A glutamate in a loop of the target, an ECF-family RNA polymerase sigma factor from Myxococcota, sits ringed by side chains of the starting design, a 73-residue minibinder. All structures and binding changes here are computed predictions, not measurements.

Target sequence: MSLIEAAYRQHGHLVLRRARRLLGNEQEAREILQDVFASLLGEPGQLDGKGPMVGWLYGATTHACLNRIRDHKNRLRLLDTHVAPLQQESAAASAENALLTRELLAQLPGDLAQVAVHYYSDEMTHEEIARVMGCSRRHVGNLLERLKATLSDRMREGSSSP

Starting design: MSELERALAEAFDELREDLREFARRDREEYGSVDAEEIHDEFKAKARKRGIWPKTPSGARAARRLIMERIREL

Backbone model:
Amino acid sequence: MSLIEAAYRQHGHLVLRRARRLLGNEQEAREILQDVFASLLGEPGQLDGKGPMVGWLYGATTHACLNRIRDHKNRLRLLDTHVAPLQQESAAASAENALLTRELLAQLPGDLAQVAVHYYSDEMTHEEIARVMGCSRRHVGNLLERLKATLSDRMREGSSSP
Amino acid sequence: MSELERALAEAFDELREDLREFARRDREEYGSVDAEEIHDEFKAKARKRGIWPKTPSGARAARRLIMERIREL
Repeated sequence: MSLIEAAYRQHGHLVLRRARRLLGNEQEAREILQDVFASLLGEPGQLDGKGPMVGWLYGATTHACLNRIRDHKNRLRLLDTHVAPLQQESAAASAENALLTRELLAQLPGDLAQVAVHYYSDEMTHEEIARVMGCSRRHVGNLLERLKATLSDRMREGSSSP
Repeated sequence: MSELERALAEAFDELREDLREFARRDREEYGSVDAEEIHDEFKAKARKRGIWPKTPSGARAARRLIMERIREL
């Protein structure tokens, strides 16, 4: 059994459940599952970590889902349904209640969207984000500064733009 | 220990058996279980109780507290 096949048997459900939460669509979540494990095939020796690659799988799944969201704008049902911790249906004008809405995530560059999910939805520290995204903690800090600036601008523009 | 951390610890203790059952079912149905999945299950219940921190820094502290307790399951 190859390392990838072992990872699929042990951790495929992690990827599938995560993708379902982010996409709200079973068929797309199954496609993400295939994409993520196919990515392991294209990443020779890129499995770092303890517990063979759980952190990498978590980050790769999030990344793949967000790419899917950006590519399929009319498939953003995950954070609007009864799945997420956000209750956005009643607040049409409340920009603060839409901090991690599907519209916002689809409008962000990929790295900013990913860091937003890890920071605000997953509530990870900079170090945890660095591990799952496979980058330096300093790079995470830079991404978060850019994210916060972008969110601040959108909230101000959304409320005062006639 | 802050009042919010105490409330989270109490909720974890109340839900401990439910979380253990969740982990056991995951292992039986899917072949493995991950601490992140257990954490997400707890967080959902804590949010329903209104005890999950609303600030990012508070939520990250809560996550650390809960992840450590999950390791003891």

That glutamate is Glu123. The binder approaches it and its neighbours with Lys43 on helix 2, Trp52 in a loop, and several residues of helix 3. Elsewhere, the binder's Asp26, Glu37 and Asp40 face a target helix bearing Arg17 and Arg21.

## Mutant 1

E36F with R64E is predicted to strengthen binding, and the mutant becomes the current lead. On binder helix 2, Glu36 only grazes target Tyr58, whereas Phe36 rests against it, plausibly a better match for an aromatic surface. Position 64 on helix 3 has no stable contact before or after, though its contribution cannot be separated.

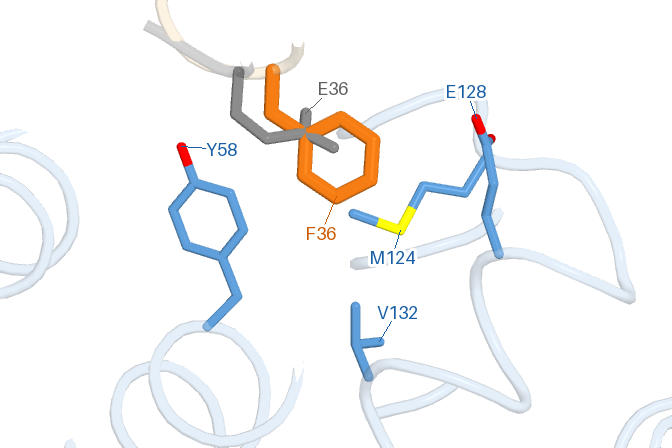
E36F is shown with the old side chain in gray, the new one in orange, and target Tyr58, Met124, Glu128 and Val132 in blue. Each close-up shows one of several predicted models, with close polar atoms joined by dashes; the text counts only contacts that most of the models share.

## Mutant 2

Y30S and R60Y together are predicted to destabilize the complex severely. In the current lead, Tyr30 on helix 1 lies against target His13, while Arg60 on helix 3 hydrogen-bonds to target Tyr119 and touches Glu123. The mutant cannot be placed reliably, so loss of these contacts is an inference.

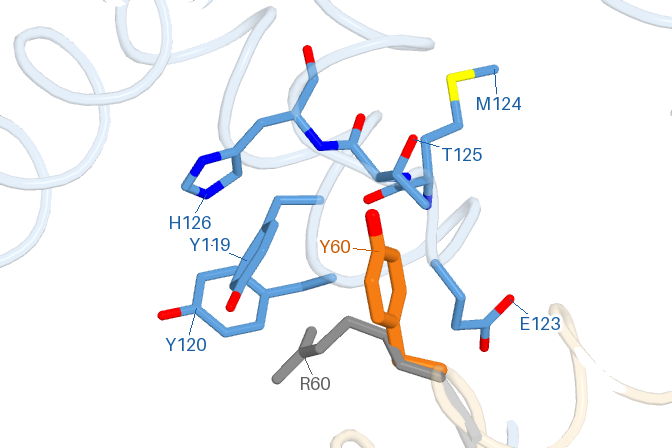
R60Y is overlaid on the earlier pose, near target Tyr119, Glu123 and Met124.

## Mutant 3

Pairing D26L with F36E is predicted to weaken binding. No dependable pose emerges, but leucine cannot keep the salt bridge from Asp26 on binder helix 1 to target Arg17, and glutamate removes the ring that meets target Tyr58.

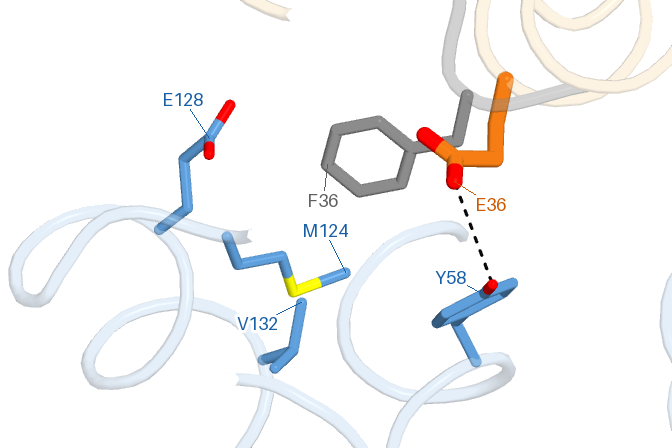
F36E appears beside target Tyr58, Met124, Glu128 and Val132.

## Mutant 4

With Y30T and K54Y, predicted binding weakens sharply. The binder's loop residue Lys54 only brushes target Glu89, so losing the Tyr30 ring from target His13 may matter more, although the mutant's placement is uncertain.

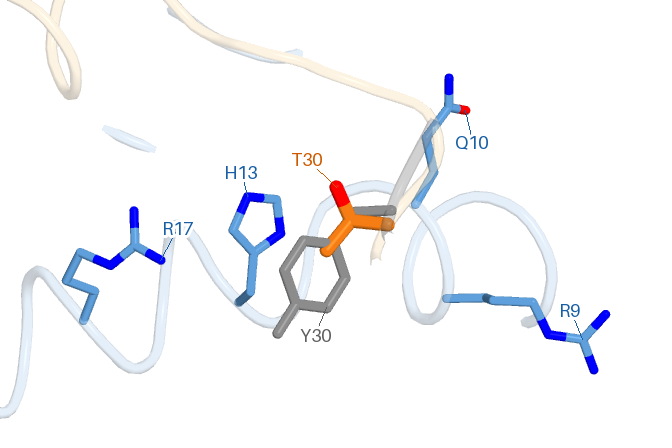
Y30T is drawn with target Arg9, Gln10, His13 and Arg17.

## Mutant 5

K43T plus R60E is predicted to destabilize the complex greatly. Binder Lys43 ordinarily hydrogen-bonds to the backbone of target Ser121 and pairs with Glu123. The bound geometry is unresolved, but removing positive charges and adding an acid near Glu123 could turn attraction into repulsion.

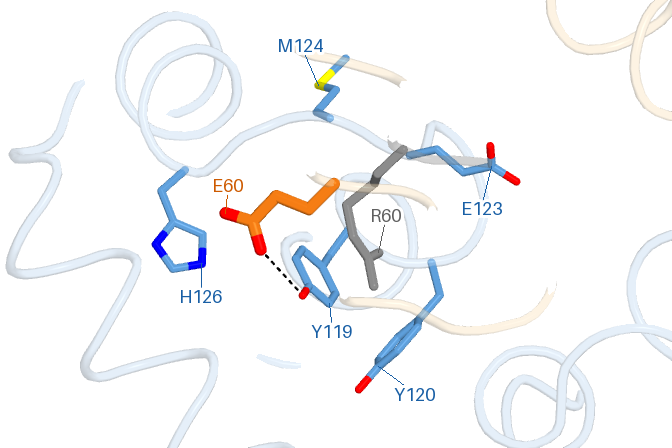
R60E is shown near target Tyr119, Glu123 and Met124.

## Mutant 6

D26R and R47E are expected to weaken binding. Arg47 on binder helix 2 scarcely reaches target Pro85, while reversing Asp26 would confront target Arg17 with a like charge. Without a trustworthy pose, that explanation stays tentative.

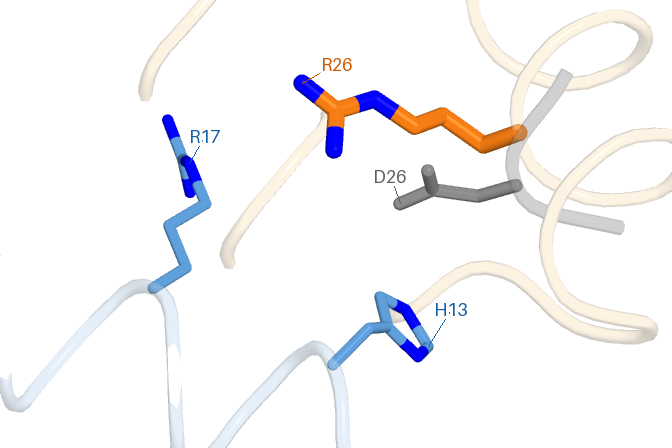
D26R appears with target His13 and Arg17.

## Mutant 7

Combining D34H with R63V is predicted to destabilize the complex. In the current lead, loop residue Asp34 touches target Leu14, and Arg63 on helix 3 bonds to the backbone of target Asp122 and forms a salt bridge with Glu128. Valine's side chain can do neither, though the mutant has no reliable pose to inspect.

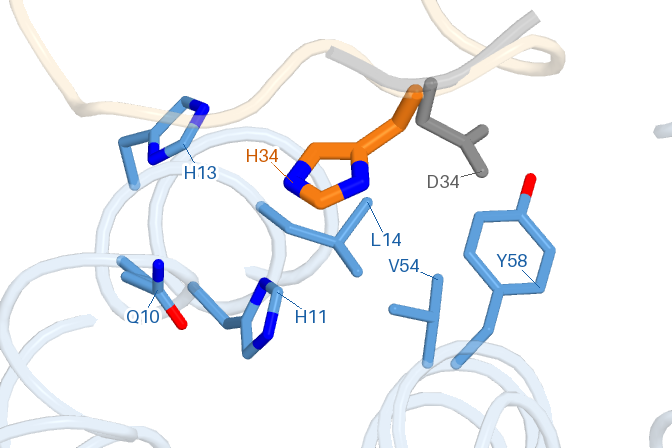
D34H is drawn among target Gln10, His11, His13 and Leu14.

## Mutant 8

A11L with G58A is predicted to stabilize the complex substantially, and both mutations enter the current lead. Neither position, on binder helices 1 and 3 respectively, holds a target contact before or after. Leucine may improve internal packing, and alanine favors a helix more than glycine does.

Elsewhere, binder Ser32 gains a backbone hydrogen bond to target His13, and Asp34 replaces Glu37 in a salt bridge to target Arg17. Some packing is also lost, so the contacts explain the gain only partly.

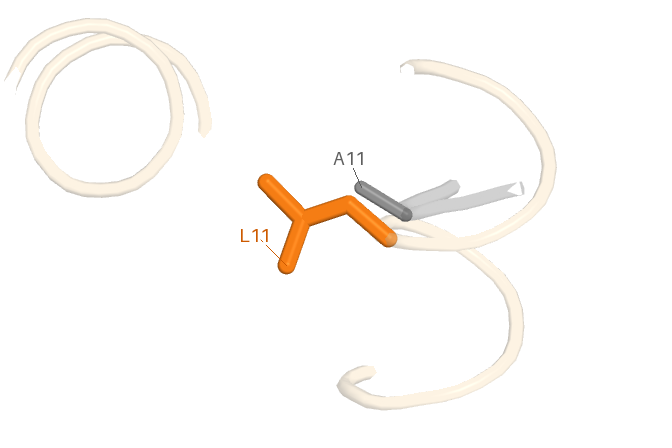
A11L is shown with no target residue close enough to draw.

## Mutant 9

For F22Q with D40K, the prediction is much weaker binding. Phe22 on binder helix 1 leans on target Arg17, a contact glutamine loses. On helix 2, Lys40 trades the aspartate's salt bridge with target Arg21 for one with Asp122, but also sits near target Arg18, where repulsion may offset the new pairing.

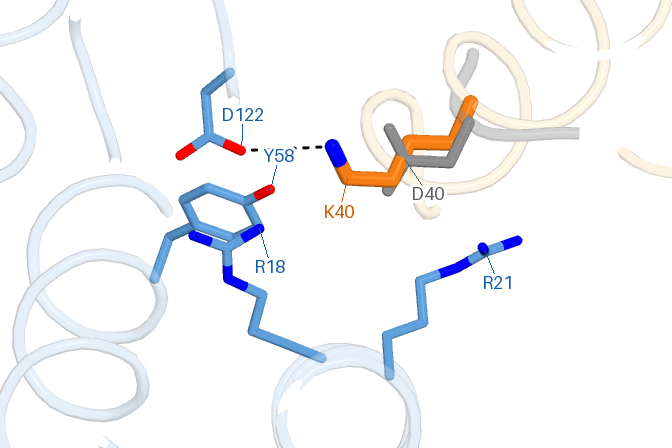
D40K appears among target Arg18, Arg21, Tyr58 and Asp122.

## Mutant 10

Y30T and E37F are predicted to destabilize the complex. The binder adopts a different pose, with Phe37 on helix 2 nestled against target Leu14, Val15, Arg18, Leu57 and Tyr58. This apparently fails to repay the loss of Glu37's salt bridge to target Arg21 and Tyr30's contact with target His13.

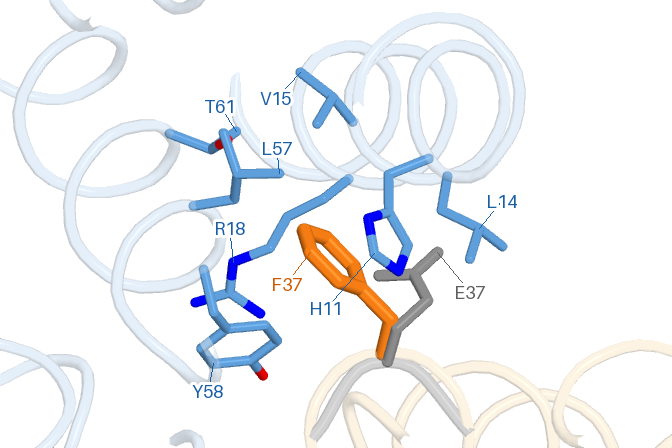
E37F is shown with the old binder laid onto the new pose, near target Leu14, Val15, Arg18, Leu57 and Tyr58.

## Mutant 11

W52E alongside K54E is predicted to weaken binding greatly. In this binder loop, Trp52 hydrogen-bonds to target Glu123 and Lys54 now rests on target Glu89. Neither replacement keeps a stable contact, consistent with acids being poor partners for acids.

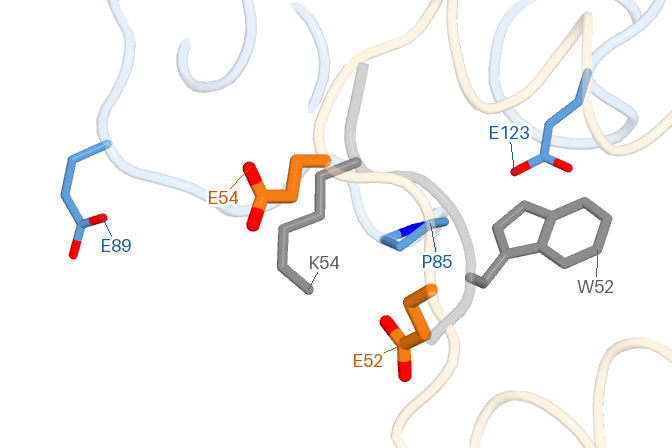
W52E and K54E are drawn with target Pro85, Glu89 and Glu123.

## Mutant 12

A35L plus E41I is predicted to strengthen binding, making this the current lead. Both positions lie on binder helix 2, without lasting target contacts in either form. Binder Asp34 loses some packing against target Arg17, so the contacts do not explain the gain; a better-supported binder fold is one possibility.

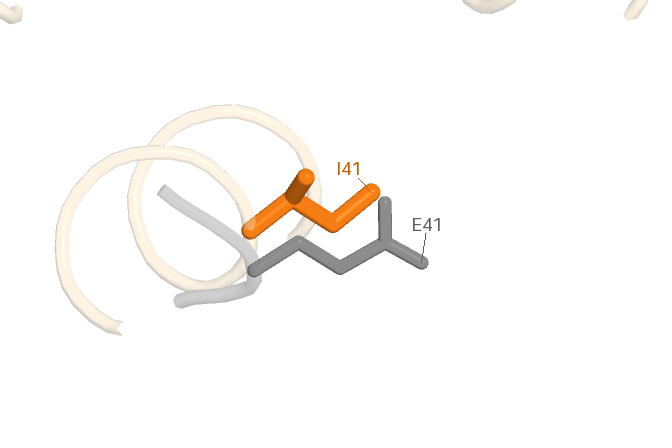
E41I is shown with no target residue within drawing range.

## Mutant 13

Introducing Y30A and F36V is predicted to destabilize the complex severely. Binder Ala30 still touches target His13, and Val36 still touches target Tyr58 but misses Leu14, which Phe36 also reaches in the current lead. The smaller side chains probably bury less surface than the rings do.

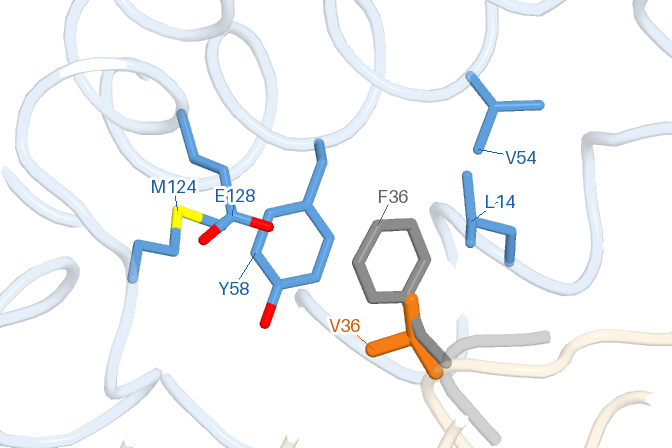
F36V appears near target Leu14, Val54 and Tyr58.

## Mutant 14

D34K with E64R is expected to weaken binding sharply. The current lead's Asp34 pairs with target Arg17, and its Glu64 now lies against target Thr125. Lysine could repel Arg17, but the mutant's position is too uncertain to confirm this.

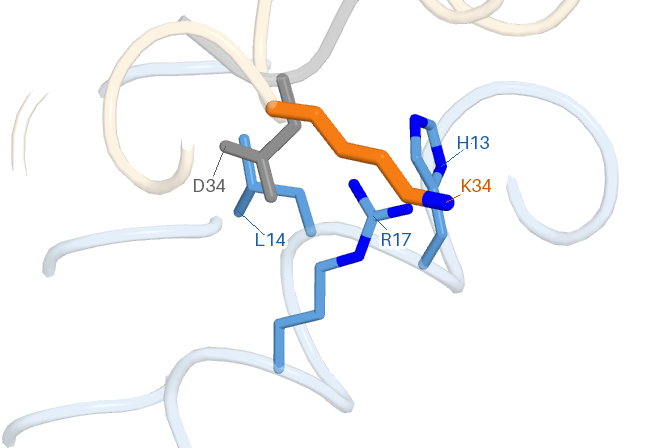
D34K is overlaid on the earlier pose, beside target His13, Leu14 and Arg17.

## Mutant 15

D26N and F36L bring a large predicted destabilization of the complex. Asparagine keeps roughly the shape of binder Asp26 without its charge for target Arg17, and leucine offers target Leu14 and Tyr58 a nonpolar surface without a ring. No convincing pose results, and either loss could be responsible.

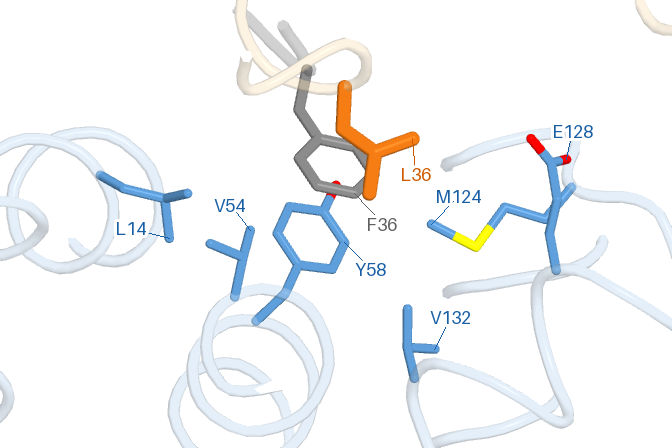
F36L is drawn with target Leu14, Val54, Tyr58 and Met124.

## Mutant 16

D26S together with G31T is predicted to weaken binding greatly. Binder Ser26 loses the salt bridge to target Arg17, while loop position 31 only skims target Gln10 either way. The disturbance seems to spread: binder Asp40 picks up Arg17, but Phe22 leaves it, Ser32 loses its bond to target His13, and Glu37 loses its salt bridge to target Arg21.

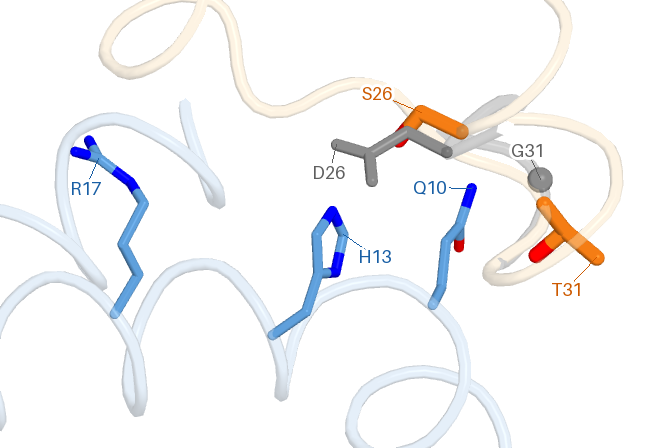
D26S and G31T appear with target Gln10, His13 and Arg17.

## Final design

The best design overall is mutant 12, which carries A11L, A35L, E36F, E41I, G58A and R64E. It is predicted to bind much more strongly than the start, through a confidently modelled interface.

Final sequence: MSELERALAELFDELREDLREFARRDREEYGSVDLFEIHDIFKAKARKRGIWPKTPSAARAARELIMERIREL

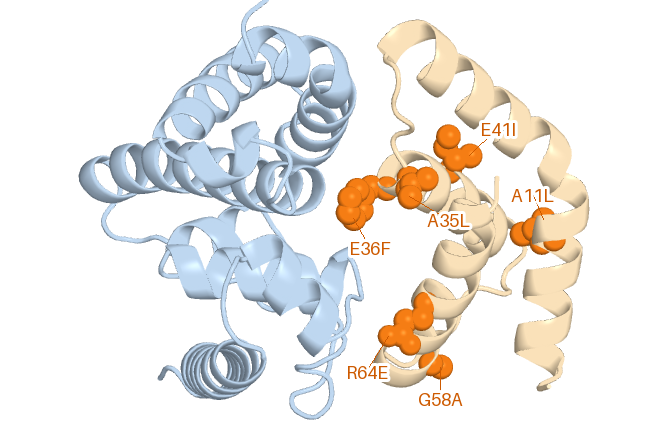
The final complex shows the target in pale blue, the binder in pale orange, and side chains that differ from the start as orange spheres.

Because mutations come in pairs, each position's preference is an inference. Facing target Arg17 and Arg21, the predictions favor acids at binder positions 26, 34, 37 and 40. Around them they favor aromatic rings: binder Phe22 on target Arg17, Tyr30 on target His13, and Phe36 on target Leu14 and Tyr58. Along the target stretch from Tyr119 to Glu128, they favor positive charges and hydrogen-bond donors, supplied by binder Lys43, Trp52, Arg60 and Arg63. Away from the interface, nonpolar residues at helical positions 11, 35, 41 and 58 appear helpful.

The predictions disfavor shrinking the binder's rings, neutralizing or reversing the acids that face the target's arginines, and placing negative charge near target Glu123.